The surface we are looking at belongs to NuoE, a subunit of bacterial NADH-quinone oxidoreductase. It combines a hydrophobic loop with a strand whose backbone is open to hydrogen bonding, and a nanobody covers both.

Here is the target: MAPVDHGHVIPLLQAIQTEYGYLPREVVVDVAARTAIPPSHLFGVATFYAQFHLEEHGRHSVRVCKGTACHVRGRQAIQEAINEELGIEPGETTEDRRFTLETVACLGTCFLAPVVMVDHDYYGTVNAGKVGDILSPYE

And here is the starting nanobody: QLQLVESGGGLVQAGGSLRLSCTASGSVELEGWFRQGPGKEREFVAYIDVGSGTTYYADSVKGRFTISRDNAKNTLYLQMNSLKSEDTAVYYCAALRSEETGKLVWGKGTRVTVSS

The predicted pose of the binder on its target:
């Protein structure tokens, strides 16, 4: 059930996703041909790990911690402010494809709560009034 | 602009010890360590509140790792004991700058490889 090879395939898929925002089928097939890796191996790894997106995805990912192990008080207000600012619900993408809003079980940073992650940037001790400022630099 | 410079990474055998350092170029309020193993998301390891000295640890490192800080040198330490192969990762220093909205600032990382 686990993928056969984690050591060099994952960095390759991460590079593709960094370049395109997701893993376009035709690009993955093209890379498979160029690296002599079977396409089924690349897609098998891509579908096994949640970090990879095989469908179109907003240019930026906004993640808010959903986990019960984190302090949830400020999180609800933050989640609501993000939903309102973006005009979407978790799991959705803005019409202009600028943002995809995700909810994750735990970001591993409960000591910084409330925590918002945009792409690879962590924002800790976030208050609802600052959500617009946090999101605005991400074109 | 705040800069964080890590050092102390290297190759070590399982059961061994290693000490990481991180020097900050300016004032920080919260400072800690994260790590990223091959093919994994970056994960929290430990942090210290600079003012209060309060520490927190990920469950996977409790009892083995100790975070500390020399405030006079503006330097963060991570003492890693009883190292396991699963501790192999790039270790990143991270901090919240004093008087800034809460975006975490990152160092470039230092590689730790634990061999059996």
């Amino acid at each position: 059930m686990a993928p056969v090879d984690h050591g060099h395939v994952i960095p390759l898929l991460q590079a593709i996703q960094t370049e395109y925002g997701y893993l376009p089928r035709e690009v993955v097939v093209d890379v498979a041909a160029r690296t002599a890796i079977p396409p089924s191996h690349l897609f098998g790894v891509a579908t096994f790990y949640a970090q990879f997106h095989l469908e179109e995805h907003g240019r930026h990912s906004v993640r808010v911690c959903k986990g019960t192990a984190c302090h949830v008080r400020g999180r609800q207000a933050i989640q609501e402010a993000i939903n309102e600012e973006l005009g979407i619900e978790p799991g959705e993408t803005t019409e202009d494809r600028r943002f995809t809003l995700e909810t994750v079980a735990c970001l591993g940073t409960c000591f910084l709560a409330p925590v918002v992650m945009v792409d690879h940037d962590y924002y800790g001790t976030v208050n609802a009034g600052k959500v617009g400022d946090i999101l605005s630099p991400y074109e | 602009q705040l800069q964080l410079v890590e050092s102390g990474g290297g190759l070590v055998q399982a059961g061994g010890s290693l000490r990481l350092s991180c020097t900050a170029s300016g004032s920080v309020e919260l400072e800690g360590w994260f790590r990223q193993g091959p093919g994994k998301e970056r994960e929290f390891v430990a942090y210290i509140d600079v003012g209060s000295g309060t520490t927190y640890y990920a469950d996977s490192v409790k009892g083995r790792f100790t975070i500390s800080r020399d405030n006079a040198k503006n330097t963060l330490y991570l003492q890693m004991n009883s190292l396991k192969s699963e501790d192999t990762a790039v270790y990143y220093c991270a901090a919240l700058r004093s008087e800034e909205t809460g975006k975490l600032v990152w160092g470039k990382g230092t590689r730790v490889t634990v061999s059996s």

Numbering runs sequentially along each chain, without an antibody scheme. All structures and binding effects are computed, and none has been tested experimentally.

Initially, the binder's Phe34, Phe44, Tyr47 and Leu96 cover the target loop from Gly108 to Leu112, while its residues 102 to 106 follow the strand from Asp121 to Gly124. Each variant is built on the current lead, the best design so far, and compared with it.

## Variant 1: L96E + K103Q

We begin with the binder's Leu96, which rests on target Leu112, and its Lys103, which lies against Tyr123 and forms a salt bridge with Asp121. Predicted binding is greatly reduced, and no reliable complex emerges. Placing a charge beside a leucine and removing the salt bridge could each be costly.

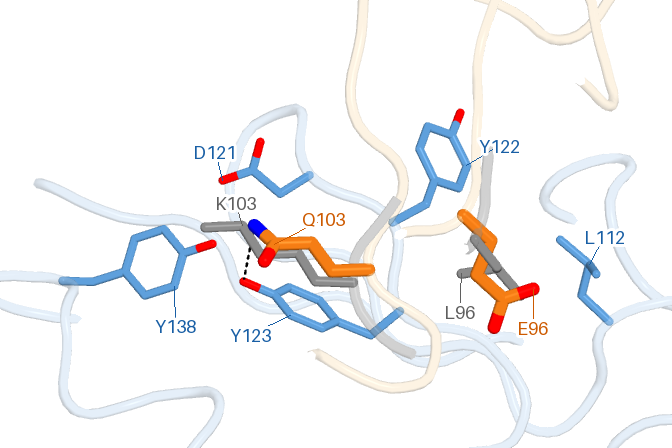
L96E + K103Q, with old side chains in gray, new ones in orange, and target residues including Leu112, Asp121 and Tyr123 in blue. Only one of the repeated predictions is pictured each time, with dashes for its possible hydrogen bonds; some don't hold up in repeat predictions, and the text doesn't count them.

## Variant 2: G102N + L104D

Binder Gly102 and Leu104 make backbone hydrogen bonds to target Gly124 and Tyr122, respectively, and the leucine also touches Leu112 and Tyr122. Replacing them brings a large predicted loss, leaving the nanobody's placement uncertain. Aspartate probably suits those nonpolar neighbors poorly, although asparagine may contribute.

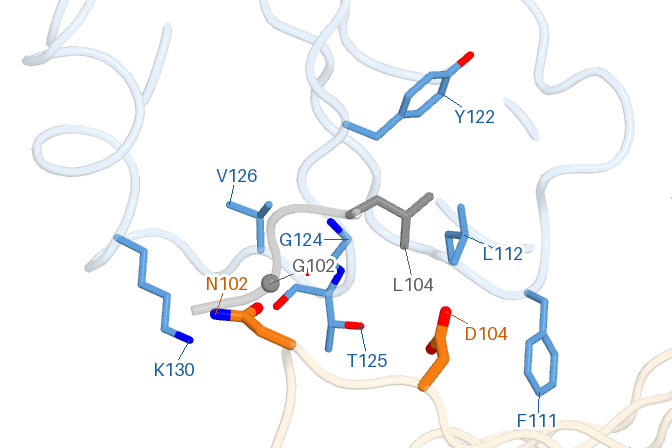
G102N + L104D, with target Leu112, Tyr122 and Gly124.

## Variant 3: L30Y + G102A

Binder Leu30 only grazes target Leu112, while Gly102 bonds to the Gly124 backbone. Predicted binding is improved, and this becomes the current lead.

Tyr30 now packs against Leu112, and Ala102 keeps the backbone bond. Binder Glu100 and Thr101 gain hydrogen bonds to target Asn127 and Thr125, though Leu104 leaves Leu112. The ring may fill space better, or alanine may steady the binder's loop.

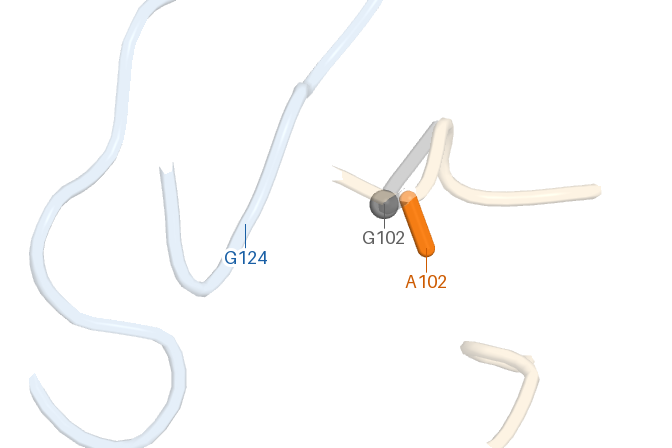
G102A beside target Gly124.

## Variant 4: Y47L + L104I

In the binder, Tyr47 sits against target Phe111 and Leu104 against Tyr122. This pair is predicted to impair binding. Both contacts survive and Leu47 also reaches Leu112, but binder Thr101 loses its backbone bond to Thr125. Perhaps isoleucine, branched near the backbone, fits the strand less comfortably.

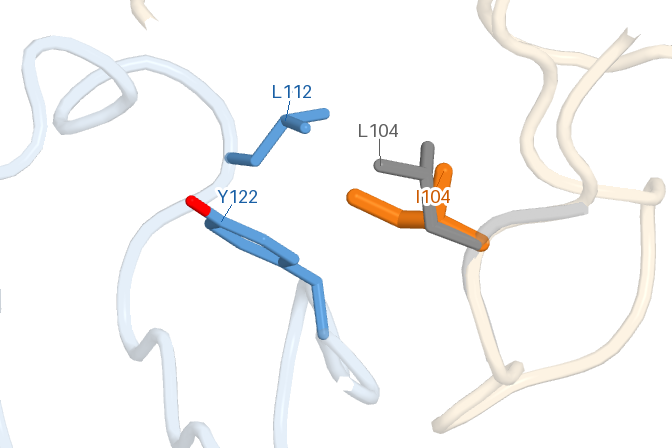
L104I with target Leu112 and Tyr122.

## Variant 5: Y47F + L96W

Next come binder Tyr47, on target Phe111, and Leu96, which in this lead touches Gly124. Predicted binding is essentially unchanged, so the lead stays.

Phe47 holds Phe111, Trp96 spans Leu112, Gly124 and Thr125, and binder Glu41 pairs with target Arg63. The loss of hydrogen bonds to Asn127 and Thr125 may offset these additions.

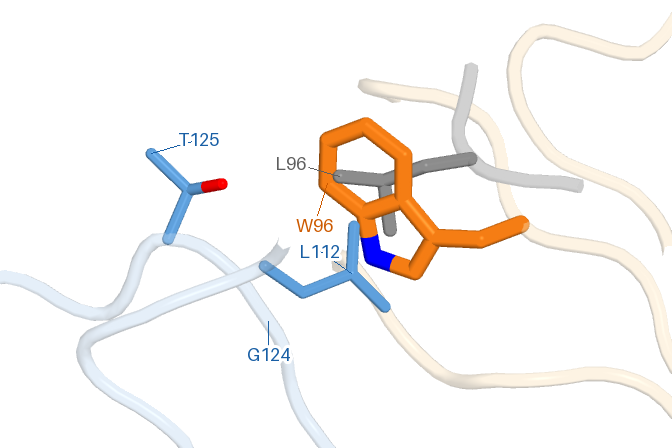
L96W with target Leu112, Gly124 and Thr125.

## Variant 6: Y47M + A102D + L104I

These three binder positions contact target Phe111, Gly124 and Tyr122, respectively. The combination is predicted to be strongly deleterious. With no trustworthy arrangement to inspect, we can only suspect a cause, such as the charge introduced beside the paired backbones.

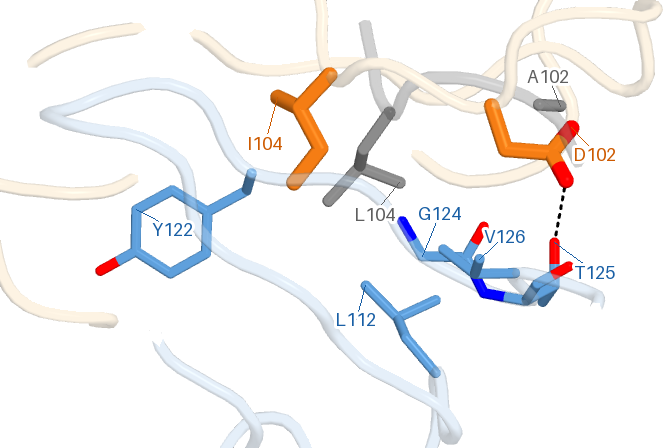
A102D + L104I, with target Leu112, Tyr122 and Gly124.

## Variant 7: T101S + L104I

Binder Thr101 hydrogen-bonds to target Gly124, Thr125 and Asn127 and nestles against Val126, Lys130 and Ile134, while Leu104 lies on Tyr122. Here we see a predicted loss.

Ser101 keeps most of the bonds but leaves Val126 and Ile134, plausibly for want of a methyl group. Ile104 retains Tyr122 and adds Leu112, yet remains a suspect, having now appeared in three predicted losses.

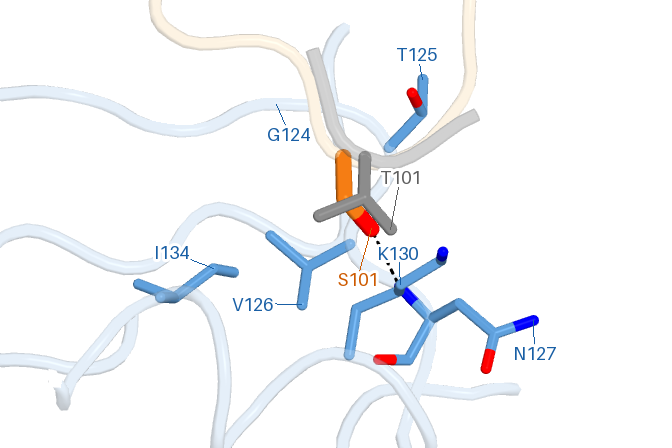
T101S among target Val126, Asn127, Lys130 and Ile134.

## Variant 8: Y47P + T101I

Now the binder trades Tyr47, on target Phe111, together with Thr101, bonded around Thr125. The result is predicted to be roughly neutral and is not carried forward.

Pro47 makes no lasting contact, and Ile101 exchanges the hydrogen bonds for packing against Tyr123, Lys130 and Asp133. Binder Tyr30 reaches Phe111, which may compensate for the missing aromatic ring.

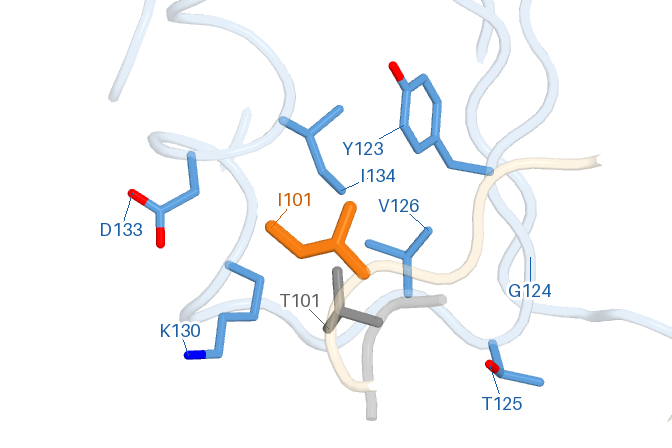
T101I with target Tyr123, Lys130 and Asp133.

## Variant 9: T101D + A102Y

Binder Thr101 and Ala102 both bond to the backbone of target Gly124. With these replacements, predicted binding is reduced.

Tyr102 keeps its bond and spreads across Tyr123, Thr125, Val126 and Lys130, but Asp101 disengages and binder Glu100 loses Asn127. The bulky ring may be displacing its neighbors.

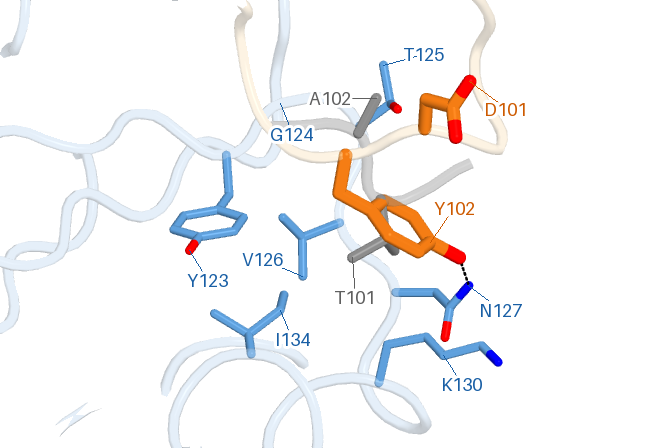
T101D + A102Y, with target Tyr123, Gly124, Val126 and Lys130.

## Variant 10: E99Y + A102L

Binder Glu99 merely brushes target Thr125, and Ala102 pairs with Gly124. This variant is predicted to be deleterious.

Tyr99 finds no stable partner. Leu102 reaches Lys130 and Ile134, while neighboring bonds to Asn127 and Thr125 disappear, again suggesting that bulk at 102 unsettles the binder's loop.

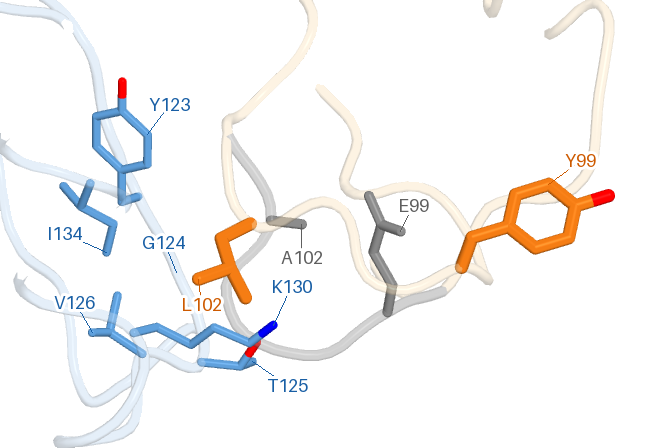
E99Y + A102L, with target Thr125, Lys130 and Ile134.

## Variant 11: Y47W + L96V

We enlarge binder Tyr47, on target Phe111, and shorten Leu96, on Gly124. Predicted binding falls. Trp47 covers both Phe111 and Leu112, but Val96 has no consistent contact, and binder Thr101 loses some of its own. Valine may be too short to serve well here.

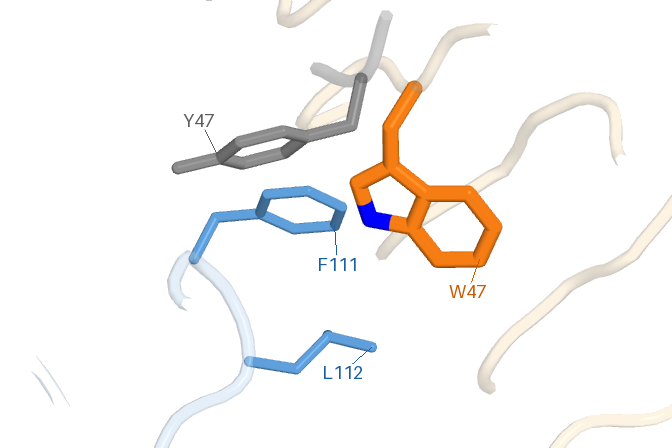
Y47W with target Phe111 and Leu112.

## Variant 12: Y47V + L96V + T101V

Valine replaces binder Tyr47 on target Phe111, Leu96 on Gly124, and Thr101 along Thr125 and its neighbors. The set is predicted to impair binding.

All three valines touch the target, including Val96 at Leu112, so reach alone is no explanation. Val101 lacks threonine's hydrogen bonds, but so does isoleucine in neutral variant 8. The contacts leave the cause unclear.

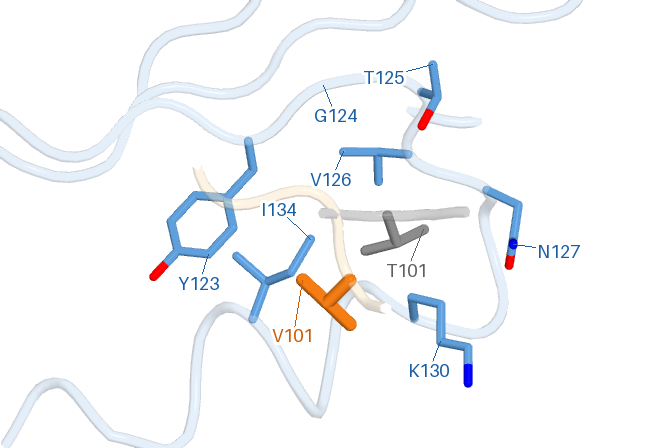
T101V with target Tyr123, Lys130 and Ile134.

## Variant 13: Y47F + L96W + L104Y

We return to the pair from variant 5, facing target Phe111 and Gly124, and also replace binder Leu104, on Tyr122. This gives a predicted gain, and all three replacements enter the current lead.

Tyr104 preserves the backbone bond to Tyr122, packs against Thr109, Leu112, Tyr122 and Tyr123, and hydrogen-bonds to Thr109. Trp96 bonds to the Gly124 backbone. Since the pair alone is neutral, L104Y makes the difference in this setting, probably by bridging the target's loop and strand.

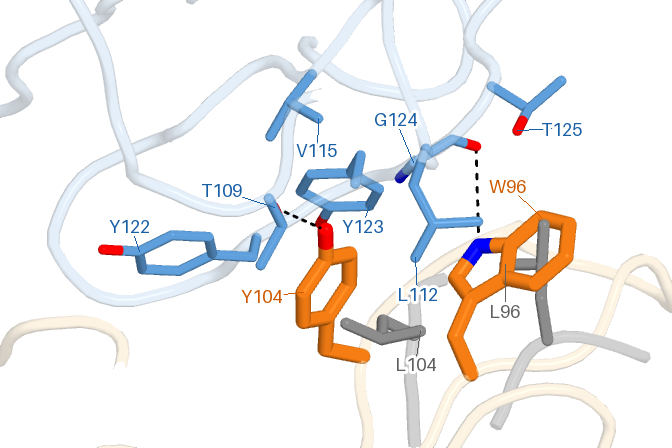
L96W + L104Y, with target Thr109, Leu112, Tyr122 and Gly124.

## Variant 14: F47Y + Y56L + Y104D

Binder Phe47 and Tyr56 both touch target Phe111, while Tyr104 links Thr109 with the strand. Predicted binding is sharply reduced, and no dependable binding mode remains. Earlier leads tolerate Tyr47, so suspicion falls on aspartate at 104, as in variant 2, and on removing the ring at 56.

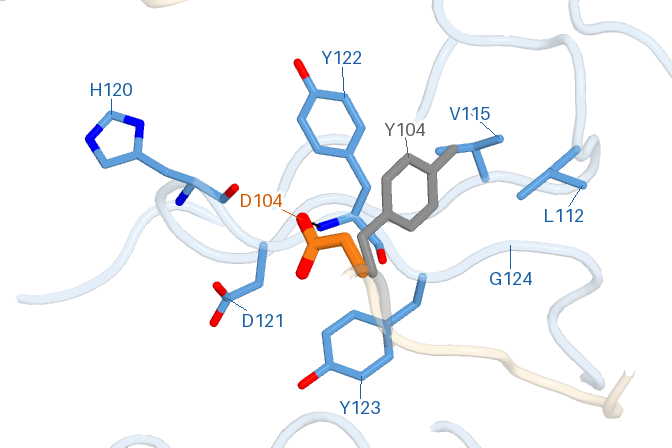
Y104D with target Leu112, Tyr122 and Tyr123.

## Variant 15: E100D + T101D

In the current lead, binder Glu100 has no persistent contact and Thr101 hardly reaches target Tyr123. The two aspartates are predicted to be beneficial, and both are kept.

Asp100 forms a salt bridge with target Lys130, and binder Glu99 settles against Thr125. Asp101 has no regular partner, making the salt bridge the likelier explanation, although neither replacement is tested alone.

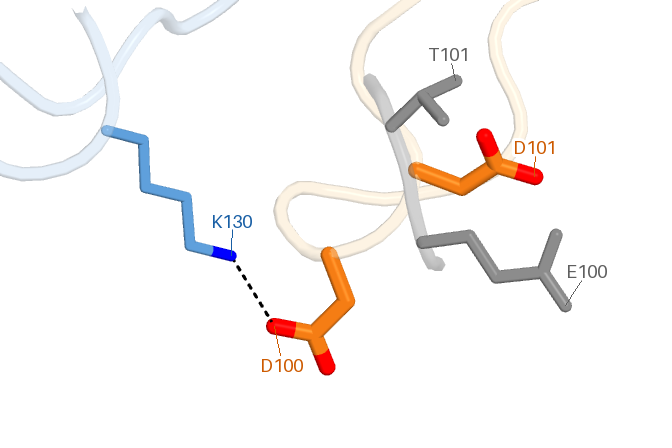
E100D + T101D beside target Lys130.

## What this surface asks of a binder

The best design overall is variant 15: QLQLVESGGGLVQAGGSLRLSCTASGSVEYEGWFRQGPGKEREFVAFIDVGSGTTYYADSVKGRFTISRDNAKNTLYLQMNSLKSEDTAVYYCAAWRSEDDAKYVWGKGTRVTVSS

It carries L30Y + Y47F + L96W + E100D + T101D + G102A + L104Y. Predicted binding is greatly improved over the start, with moderate confidence in the modeled interface.

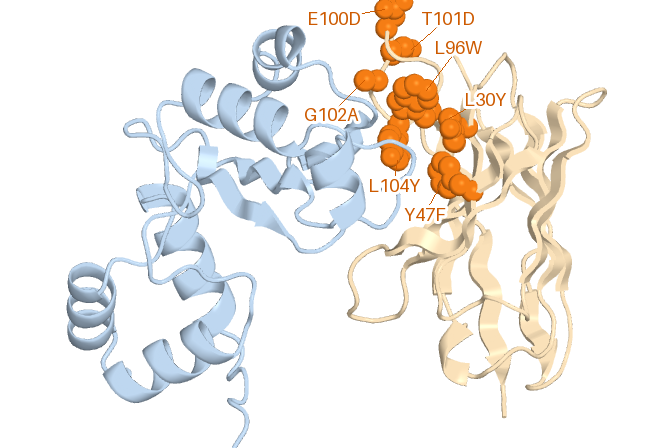
The final complex, with the target in pale blue, the binder in pale orange, and side chains that differ from the start as orange spheres.

The predictions favor aromatic cover for the target loop around Phe111 and Leu112, supplied by binder positions 30, 34, 44, 47 and 56. Along the strand, they favor backbone pairing from a small residue at 102 and from tyrosine at 104, which also reaches Thr109. Tryptophans at 96 and 106 accompany them. Around this core, binder Glu41, Asp100 and Lys103 meet opposite charges on target Arg63, Lys130 and Asp121.

The predictions argue against acidic residues at binder positions 96, 102 and 104, bulk at 102, valine at 96 and isoleucine at 104, though each warning comes from combined replacements. Extra contacts are not enough on their own: what the models appear to reward is packing that joins the target's loop to its strand, with charges kept at the rim.